# Reading a minibinder's interface with a bacterial monooxygenase

The binder covers a patch of loops in the C-terminal part of an antibiotic biosynthesis monooxygenase from Burkholderia. Prolines and phenylalanines give this surface a nonpolar character, while exposed backbone groups offer hydrogen bonds. A 70-residue minibinder meets it with two helices.

Target sequence: MSVYLSMQRVRFSSPDGYEKFKMVFADVRNHLKEVPGFMHLTWWVHADDPAWFNEVSFWTSFDALRDWHANVYHKHAKEWAVRTGAIMEDIITNFELKNTRLIRVCPCCGTADDSPYPLEREQEVLGQPCGQCGFNFPVTSENTASTALYKDVGV

Starting binder: SPPTPAEVRRAARFLRNVFTKNGIPVEVLPENGEVVIYYEDARLRDLLKRILDYVSSEVPGIRVRLVNRG

This is the structural model for those sequences.
């Protein structure tokens, strides 16, 4: 199975553009949870130029990614951008994933644990303890494609 | 803005689970808008700090204190 990524580099008209975009983006994220072939989304504002907002989405197929770009909720964000004039540029780059690795430095013994991270077996991989000392790594919100795994960490 | 009591309790549960799953003998309590970690073995302090650093992004805006009771 090949995983596909779409990276969008968005330049807002002003440095507070993400703050204005937040509600639209939250609506998009809520709908993404149910989109066929969607795996994971991560996003950030450029640390030195907050007019730049970046997101990367992970997909089980290119067809799923292509269908998402045509989706009505993706168009909702585009309509907001046109109506408000808030988005100046959007650089969209699509990738086929070659591999993913997980490197975790054990806080208990200092060993660097480096393993293949096939995204379809994320829960199994994240659940592996440190091979040297047995430390059970906590699962964090950004190291999972599924928020359900994060919620199962002792809450 | 200061964390809500619910946010402090959630942070305490998260940290408590991390330590319990690893057999680390501490008590983790929400107290006065903070999370306080009580430990009795002074040798644990550096390990506790390293684990807290490792998970710091999961308790944003929450003050966490280490208190030695030993």
């Amino acid at each position: 199975m090949s995983v596909y990524l779409s990276m969008q580099r968005v330049r807002f008209s002003s440095p507070d553009g993400y703050e204005k975009f937040k509600m639209v983006f939250a609506d998009v994220r809520n709908h993404l949870k149910e989109v066929p072939g969607f795996m994971h989304l991560t996003w950030w504002v450029h640390a030195d130029d907050p007019a730049w907002f970046n997101e990367v989405s992970f997909w089980t197929s290119f067809d799923a990614l292509r269908d998402w770009h045509a989706n009505v909720y993706h168009k909702h964000a585009k309509e907001w951008a046109v109506r408000t004039g808030a988005i100046m540029e959007d650089i969209i780059t699509n990738f086929e994933l070659k591999n993913t690795r997980l490197i975790r430095v054990c806080p208990c013994c200092g060993t660097a644990d480096d393993s293949p991270y096939p995204l379809e077996r994320e829960q199994e991989v994240l659940g592996q303890p440190c091979g040297q000392c047995g430390f059970n790594f906590p699962v964090t919100s950004e190291n999972t494609a599924s928020t359900a795994l994060y919620k199962d960490v002792g809450v | 803005s200061p964390p809500t009591p619910a946010e402090v309790r959630r942070a305490a549960r998260f940290l408590r689970n991390v330590f319990t799953k690893n057999g680390i003998p501490v008590e983790v309590l929400p107290e006065n808008g903070e999370v306080v970690i009580y430990y009795e073995d002074a040798r644990l302090r550096d390990l506790l700090k390293r684990i807290l650093d490792y998970v710091s992004s999961e308790v944003p805006g929450i003050r966490v204190r280490l208190v030695n009771r030993g």

Every structure and outcome here is computed, and nothing is measured experimentally.

At the outset, the binder's helix 1 rests V18 on target P138 and hydrogen-bonds to target N136 through K21 and N22. Helix 2 runs from target P107 and C108 across to T140 and S141. Each trial makes its swaps in the reference, meaning the best design so far. Swaps always refer to the binder.

## V18W + T20E + Y54F

What happens when V18W and T20E on helix 1 join Y54F on helix 2?

The combination is predicted to weaken binding greatly. In the reference, V18 touches target P138, T20 has no consistent partner, and Y54 lies against target P107, F137 and P138. The variant has no reliable placement, so its contacts cannot show whether the added bulk, added charge or missing hydroxyl is responsible. The starting design remains the reference.

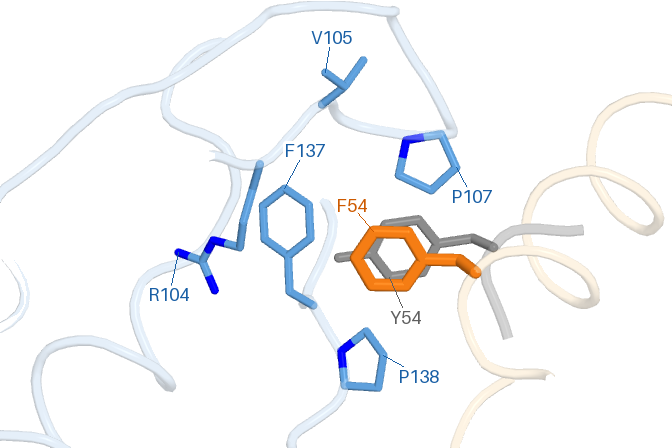
Y54F beside target P107, F137 and P138, with the old side chain in gray, the new one in orange and target residues in blue. These views use one predicted model apiece and draw its polar contacts as dashes; only those that persist from model to model count as bonds in the text.

## F14Y + V18W

How does helix 1 fare with F14Y and V18W?

This variant is expected to be a stronger binder. F14 only grazes target P138 and V139, whereas Y14 hydrogen-bonds to the V139 backbone and rests against V155. W18 extends the valine's contact with P138 to target N136, F137, V139 and V153. Binder R10 also comes to touch V155.

A hydroxyl suits an exposed loop backbone, and a broad indole can cover several residues at once, so both swaps plausibly help. Both enter the reference. Evidently V18W is not harmful in every setting.

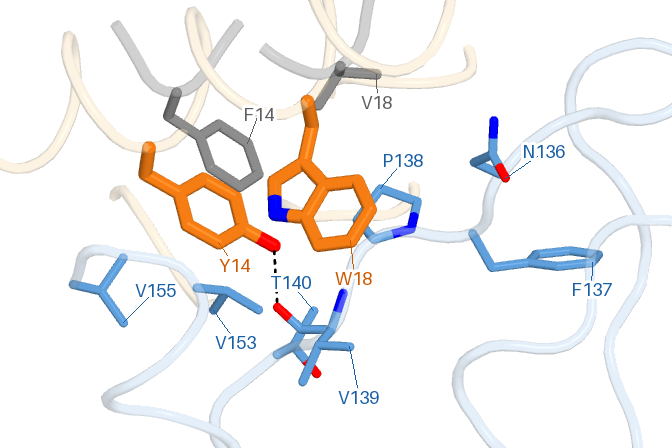
F14Y and V18W with target N136 through T140, V153 and V155.

## R10K + K21L + Y54F

What is the effect of R10K and K21L on helix 1, together with Y54F?

The variant scores far below the reference, and no dependable complex emerges. In the reference, R10 touches target V155, K21 lies against target N136 and bonds to it through its own backbone, and Y54 covers P107, F137 and P138. Leucine could keep a backbone bond, though its branched, nonpolar side chain may suit N136 poorly. The cause is unresolved, and the swaps are dropped.

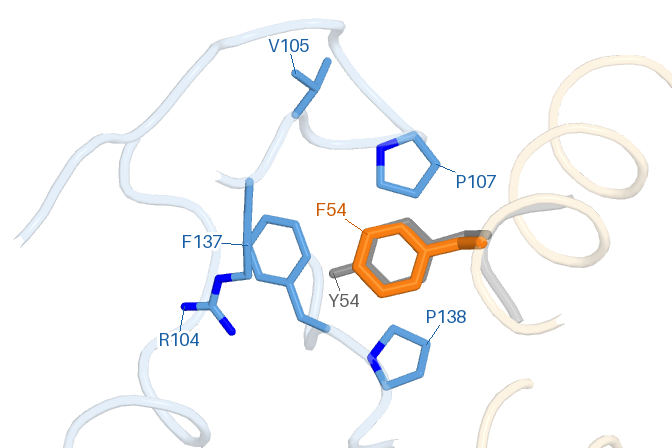
Y54F among target V105, P107, F137 and P138.

## R50L + E58D

How does helix 2 respond to R50L and E58D?

The predicted effect is strongly negative. R50 lies along target P107 and hydrogen-bonds to its backbone. E58 touches target T140 and Y150, and bonds to Y150 and to both the backbone and side chain of S141. The variant's position is uncertain, but leucine has no side-chain donor and aspartate is one carbon shorter than glutamate, so both polar attachments may suffer. Neither swap is kept.

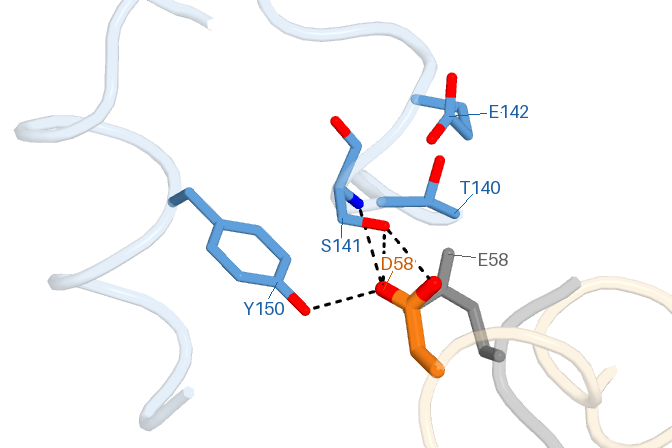
E58D near target T140, S141 and Y150.

## R9D + K21R + Y54F

What follows from R9D and K21R on helix 1, combined with Y54F?

These swaps are predicted to strengthen binding. Position 9 has no stable target contact before or after. R21 keeps the backbone bond to target N136 but loses the lysine's packing there, and F54 touches the same P107, F137 and P138 as the tyrosine.

These contacts do not explain the gain, and no single swap can take the credit. They do suggest that the ring at 54 works without its hydroxyl, although two earlier variants containing Y54F fare badly. All three swaps are carried into the reference.

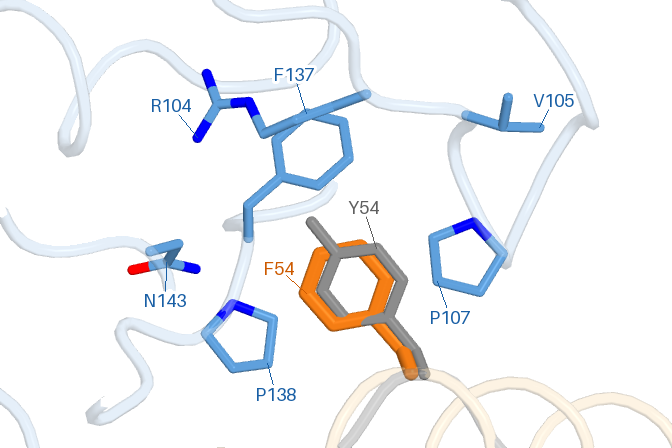
Y54F with target P107, F137, P138 and N143.

## R10L + E58A

Where do R10L on helix 1 and E58A on helix 2 leave the design?

It is expected to be a much weaker binder, with no trustworthy pose. In the current reference, R10 hydrogen-bonds to target Y150 as well as touching V155, while E58 bonds to S141 and Y150. Neither leucine nor alanine can make these side-chain bonds, so the pair probably releases Y150 from both helices. The reference stands.

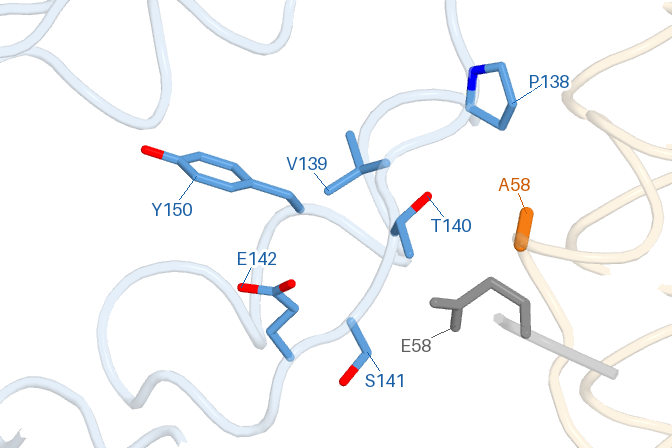
E58A alongside target T140, S141 and Y150.

## Y14F + W18V

What do Y14F and W18V do to helix 1?

The variant scores far below the reference. Y14's bond to the target V139 backbone and its contact with V155 give way to F14 touching V153. W18 spans target N136 through V139, but V18 reaches only P138. This reversal supports the value of tyrosine and tryptophan as a pair, without separating their shares, and both stay in the reference.

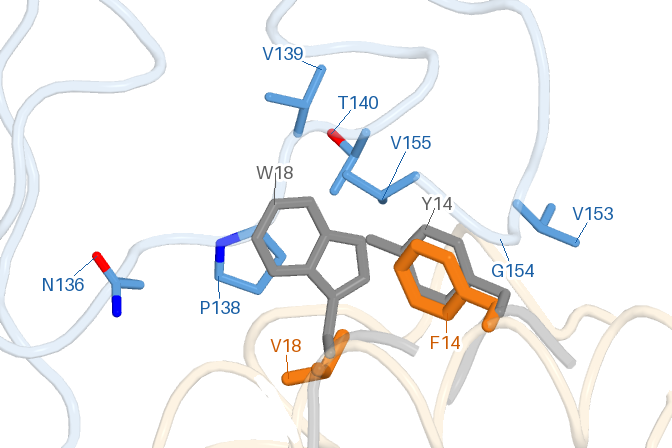
Y14F and W18V with target N136, P138, V139, V153 and V155.

## R21H + N22D

How do the neighboring helix 1 swaps R21H and N22D turn out?

They are predicted to weaken binding sharply, and the binder cannot be placed with confidence. R21 bonds to target N136 through its own backbone, which histidine could also do. N22 touches target F135 and N136 and bonds to both the backbone and side chain of N136. Aspartate has a similar shape but trades the amide donor for a negative charge, making it a plausible, unproven cause. Both swaps are discarded.

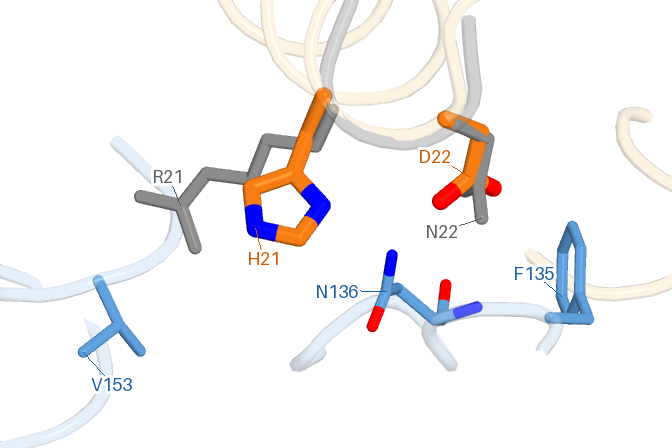
R21H and N22D near target F135 and N136, with the variant overlaid on the reference pose.

## W18I + R50M

What results from W18I on helix 1 and R50M on helix 2?

The predicted effect is large and negative. Of the four target residues that W18 covers, I18 retains only P138. M50 still rests on target P107 but lacks the arginine's bond to its backbone. Binder E58 also loses its bond and packing with target Y150. Nonpolar character alone seems insufficient at these sites, where breadth and a donor may matter. The reference is unchanged.

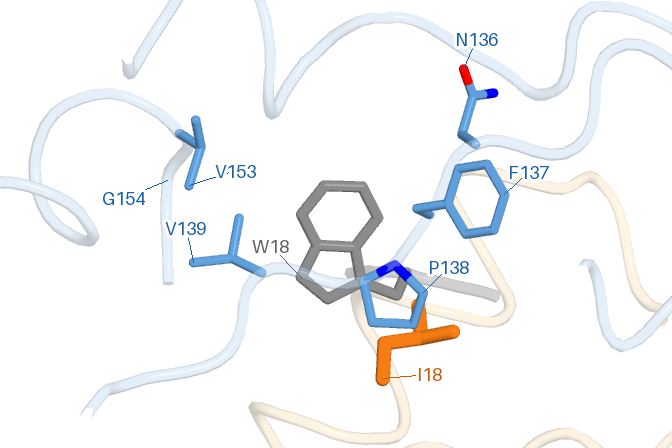
W18I facing target N136 through V139 and V153.

## R10K + L47Y + R50M

How does R10K on helix 1 combine with L47Y and R50M on helix 2?

This design is expected to be a far weaker binder, and its docking is unreliable. Lysine keeps R10's charge but may not reproduce its bond to target Y150. Tyrosine brings a larger ring to where L47 touches target C108, and methionine cannot replace R50's bond to the P107 backbone. Any of these could contribute, and none is retained.

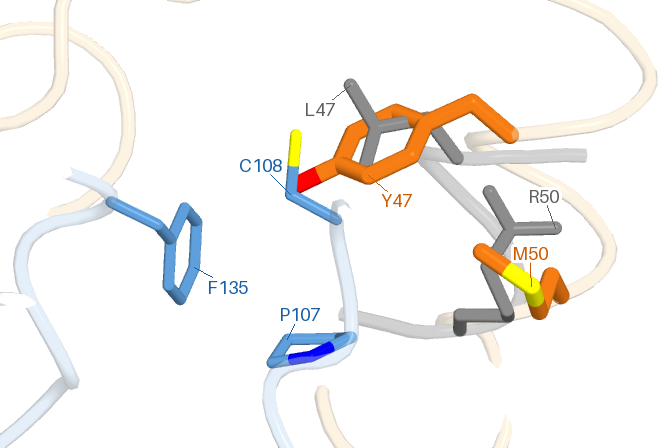
L47Y and R50M near target P107, C108 and F135, with the variant superposed on the reference pose.

## N17I + N22W

What comes of N17I and N22W on helix 1?

The variant scores well below the reference, a large drop with no credible pose. N17 merely brushes target V153, while N22 fits against F135 and bonds to N136. Tryptophan probably cannot reproduce the small amide's geometry, though an effect of isoleucine at 17 cannot be excluded. Both asparagines stay.

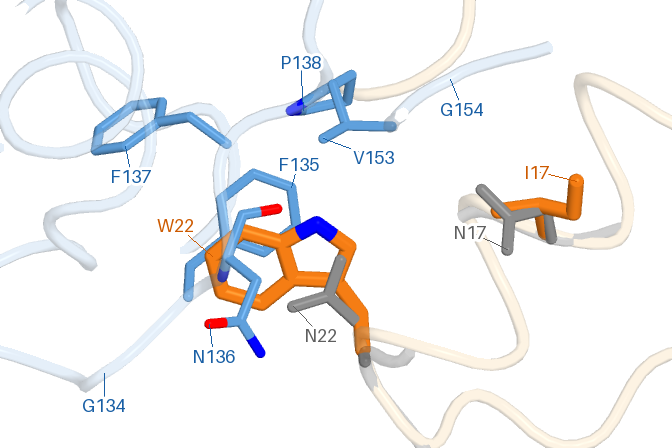
N17I and N22W with target F135, N136 and V153, shown with the variant laid onto the reference pose.

## R10I + N22Y + R50L

How does the binder take R10I and N22Y on helix 1, plus R50L on helix 2?

The set is predicted to weaken binding severely. In the reference, these three positions bond to target Y150, N136 and the P107 backbone, respectively. The variant yields no convincing complex. Isoleucine and leucine lack polar side chains, and tyrosine's hydroxyl lies much farther out than asparagine's amide, so all three attachments may be lost. The swaps are set aside.

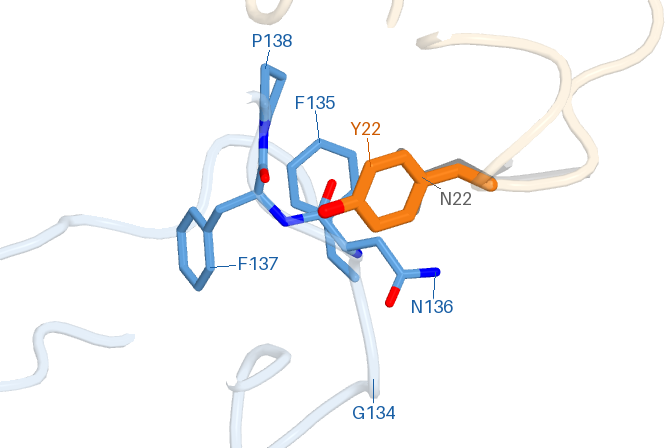
N22Y beside target F135, N136 and F137, with the variant placed on the reference pose.

## Y14R + R21K + L47V

What is the outcome of Y14R and R21K on helix 1, with L47V on helix 2?

The predicted effect is heavily negative, and the binding position is unresolved. A flexible arginine may fail to match Y14's bond to the target V139 backbone and its packing on V155. Valine may fall short of target C108, which L47 touches. Lysine at 21 is a less likely cause, since it bonds to N136 in earlier references. The reference holds.

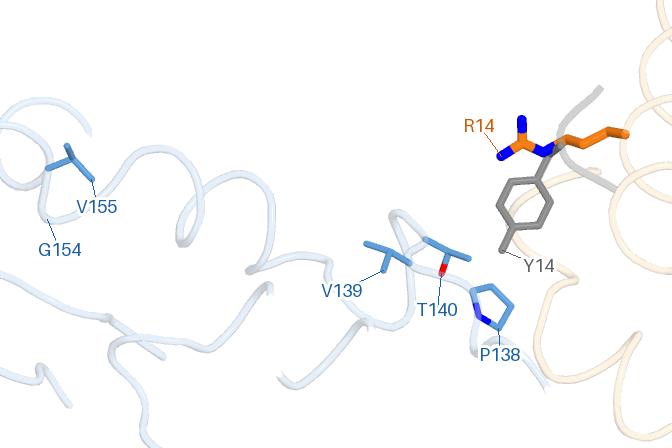
Y14R near target P138, V139 and V155.

## R10Y + L47Q + S57T

How do R10Y on helix 1 and L47Q and S57T on helix 2 perform?

The variant is expected to be a much weaker binder, and it finds no well-supported pose. A rigid tyrosine may not reach target Y150 and V155 as R10 does. Glutamine makes L47's contact site at target C108 polar, while S57 has only a faint contact with T140 to disturb. The individual effects are unknown, and nothing is carried forward.

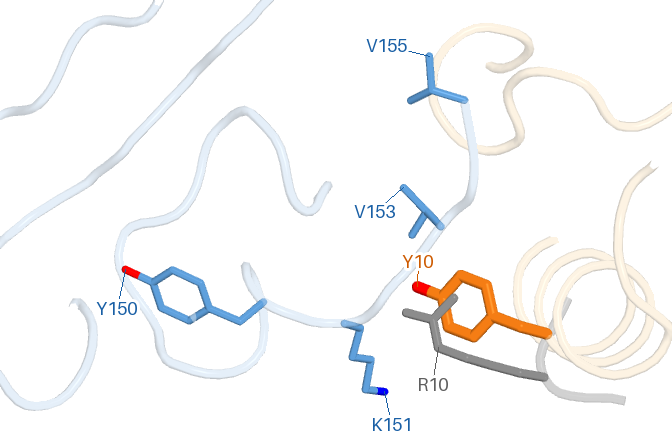
R10Y with target Y150, V153 and V155.

## R10V + R50V

What happens with one valine on each helix, R10V and R50V?

The design scores far below the reference and has no secure placement. Each arginine supplies both packing and a hydrogen bond, R10 at target V155 and Y150, and R50 at target P107. Valine is short, cannot donate a side-chain bond and is less suited to helices, all of which may count against it. The arginines remain.

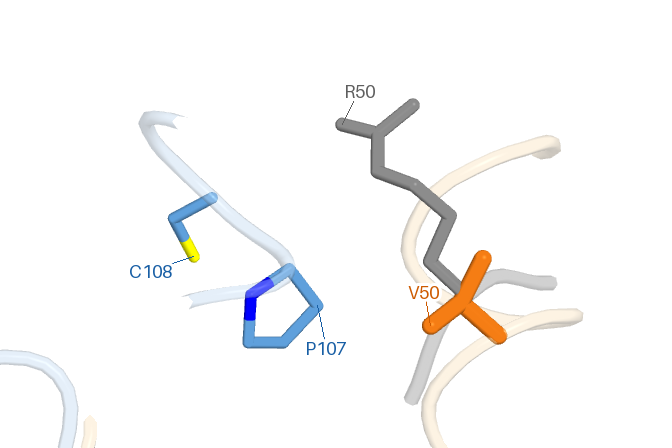
R50V next to target P107 and C108.

## F54H + E58R

How does helix 2 fare with F54H and E58R?

The pair is predicted to weaken binding greatly, leaving the pose in doubt. Histidine puts a smaller, polar ring where F54 meets nonpolar target P107, F137 and P138. Arginine reverses the charge of E58 and replaces the acceptors that bond to target S141 and Y150 with donors. Either mismatch could be responsible, and both swaps are dropped.

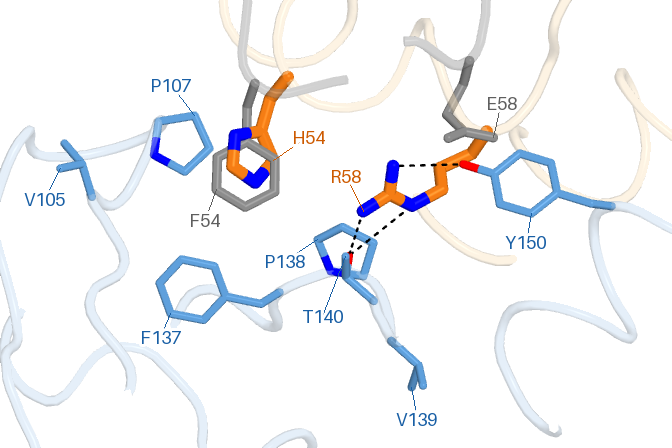
F54H and E58R with target P107, F137, P138, T140 and Y150.

## The resulting design

The best design overall carries R9D + F14Y + V18W + K21R + Y54F. It scores far above the starting binder, and its predicted interface is confident.

Final binder: SPPTPAEVDRAARYLRNWFTRNGIPVEVLPENGEVVIYYEDARLRDLLKRILDFVSSEVPGIRVRLVNRG

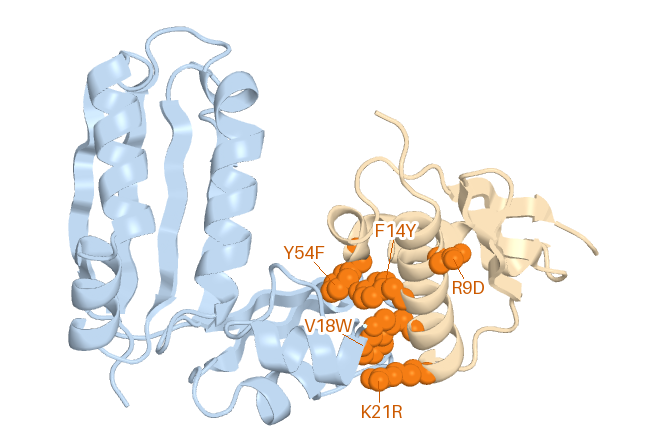
The whole final complex, with the target in pale blue, the binder in pale orange and side chains that differ from the start as orange spheres.

## What this target wants from a binder

The predictions favor broad aromatic coverage of the target loop around P138. Binder W18 spans N136 through V139, Y14 adds a hydrogen bond to the V139 backbone, and F54 covers P107, F137 and P138. L47 supplies a nonpolar contact with C108. I51 and V55 complete this face, though neither is varied.

Around that core, the predictions favor polar side chains of the right reach: a small amide at binder 22 for target N136, arginine at 50 for the P107 backbone, glutamate at 58 for S141 and Y150, and arginine at 10 for Y150. Position 21 bonds through its backbone and accommodates lysine or arginine.

They disfavor shrinking W18, removing Y14's hydroxyl, putting polar residues at 47 or 54, and replacing the polar contacts with nonpolar, shorter, bulkier or differently charged side chains. Because every trial combines swaps, these preferences are inferences from recurring patterns and modelled contacts.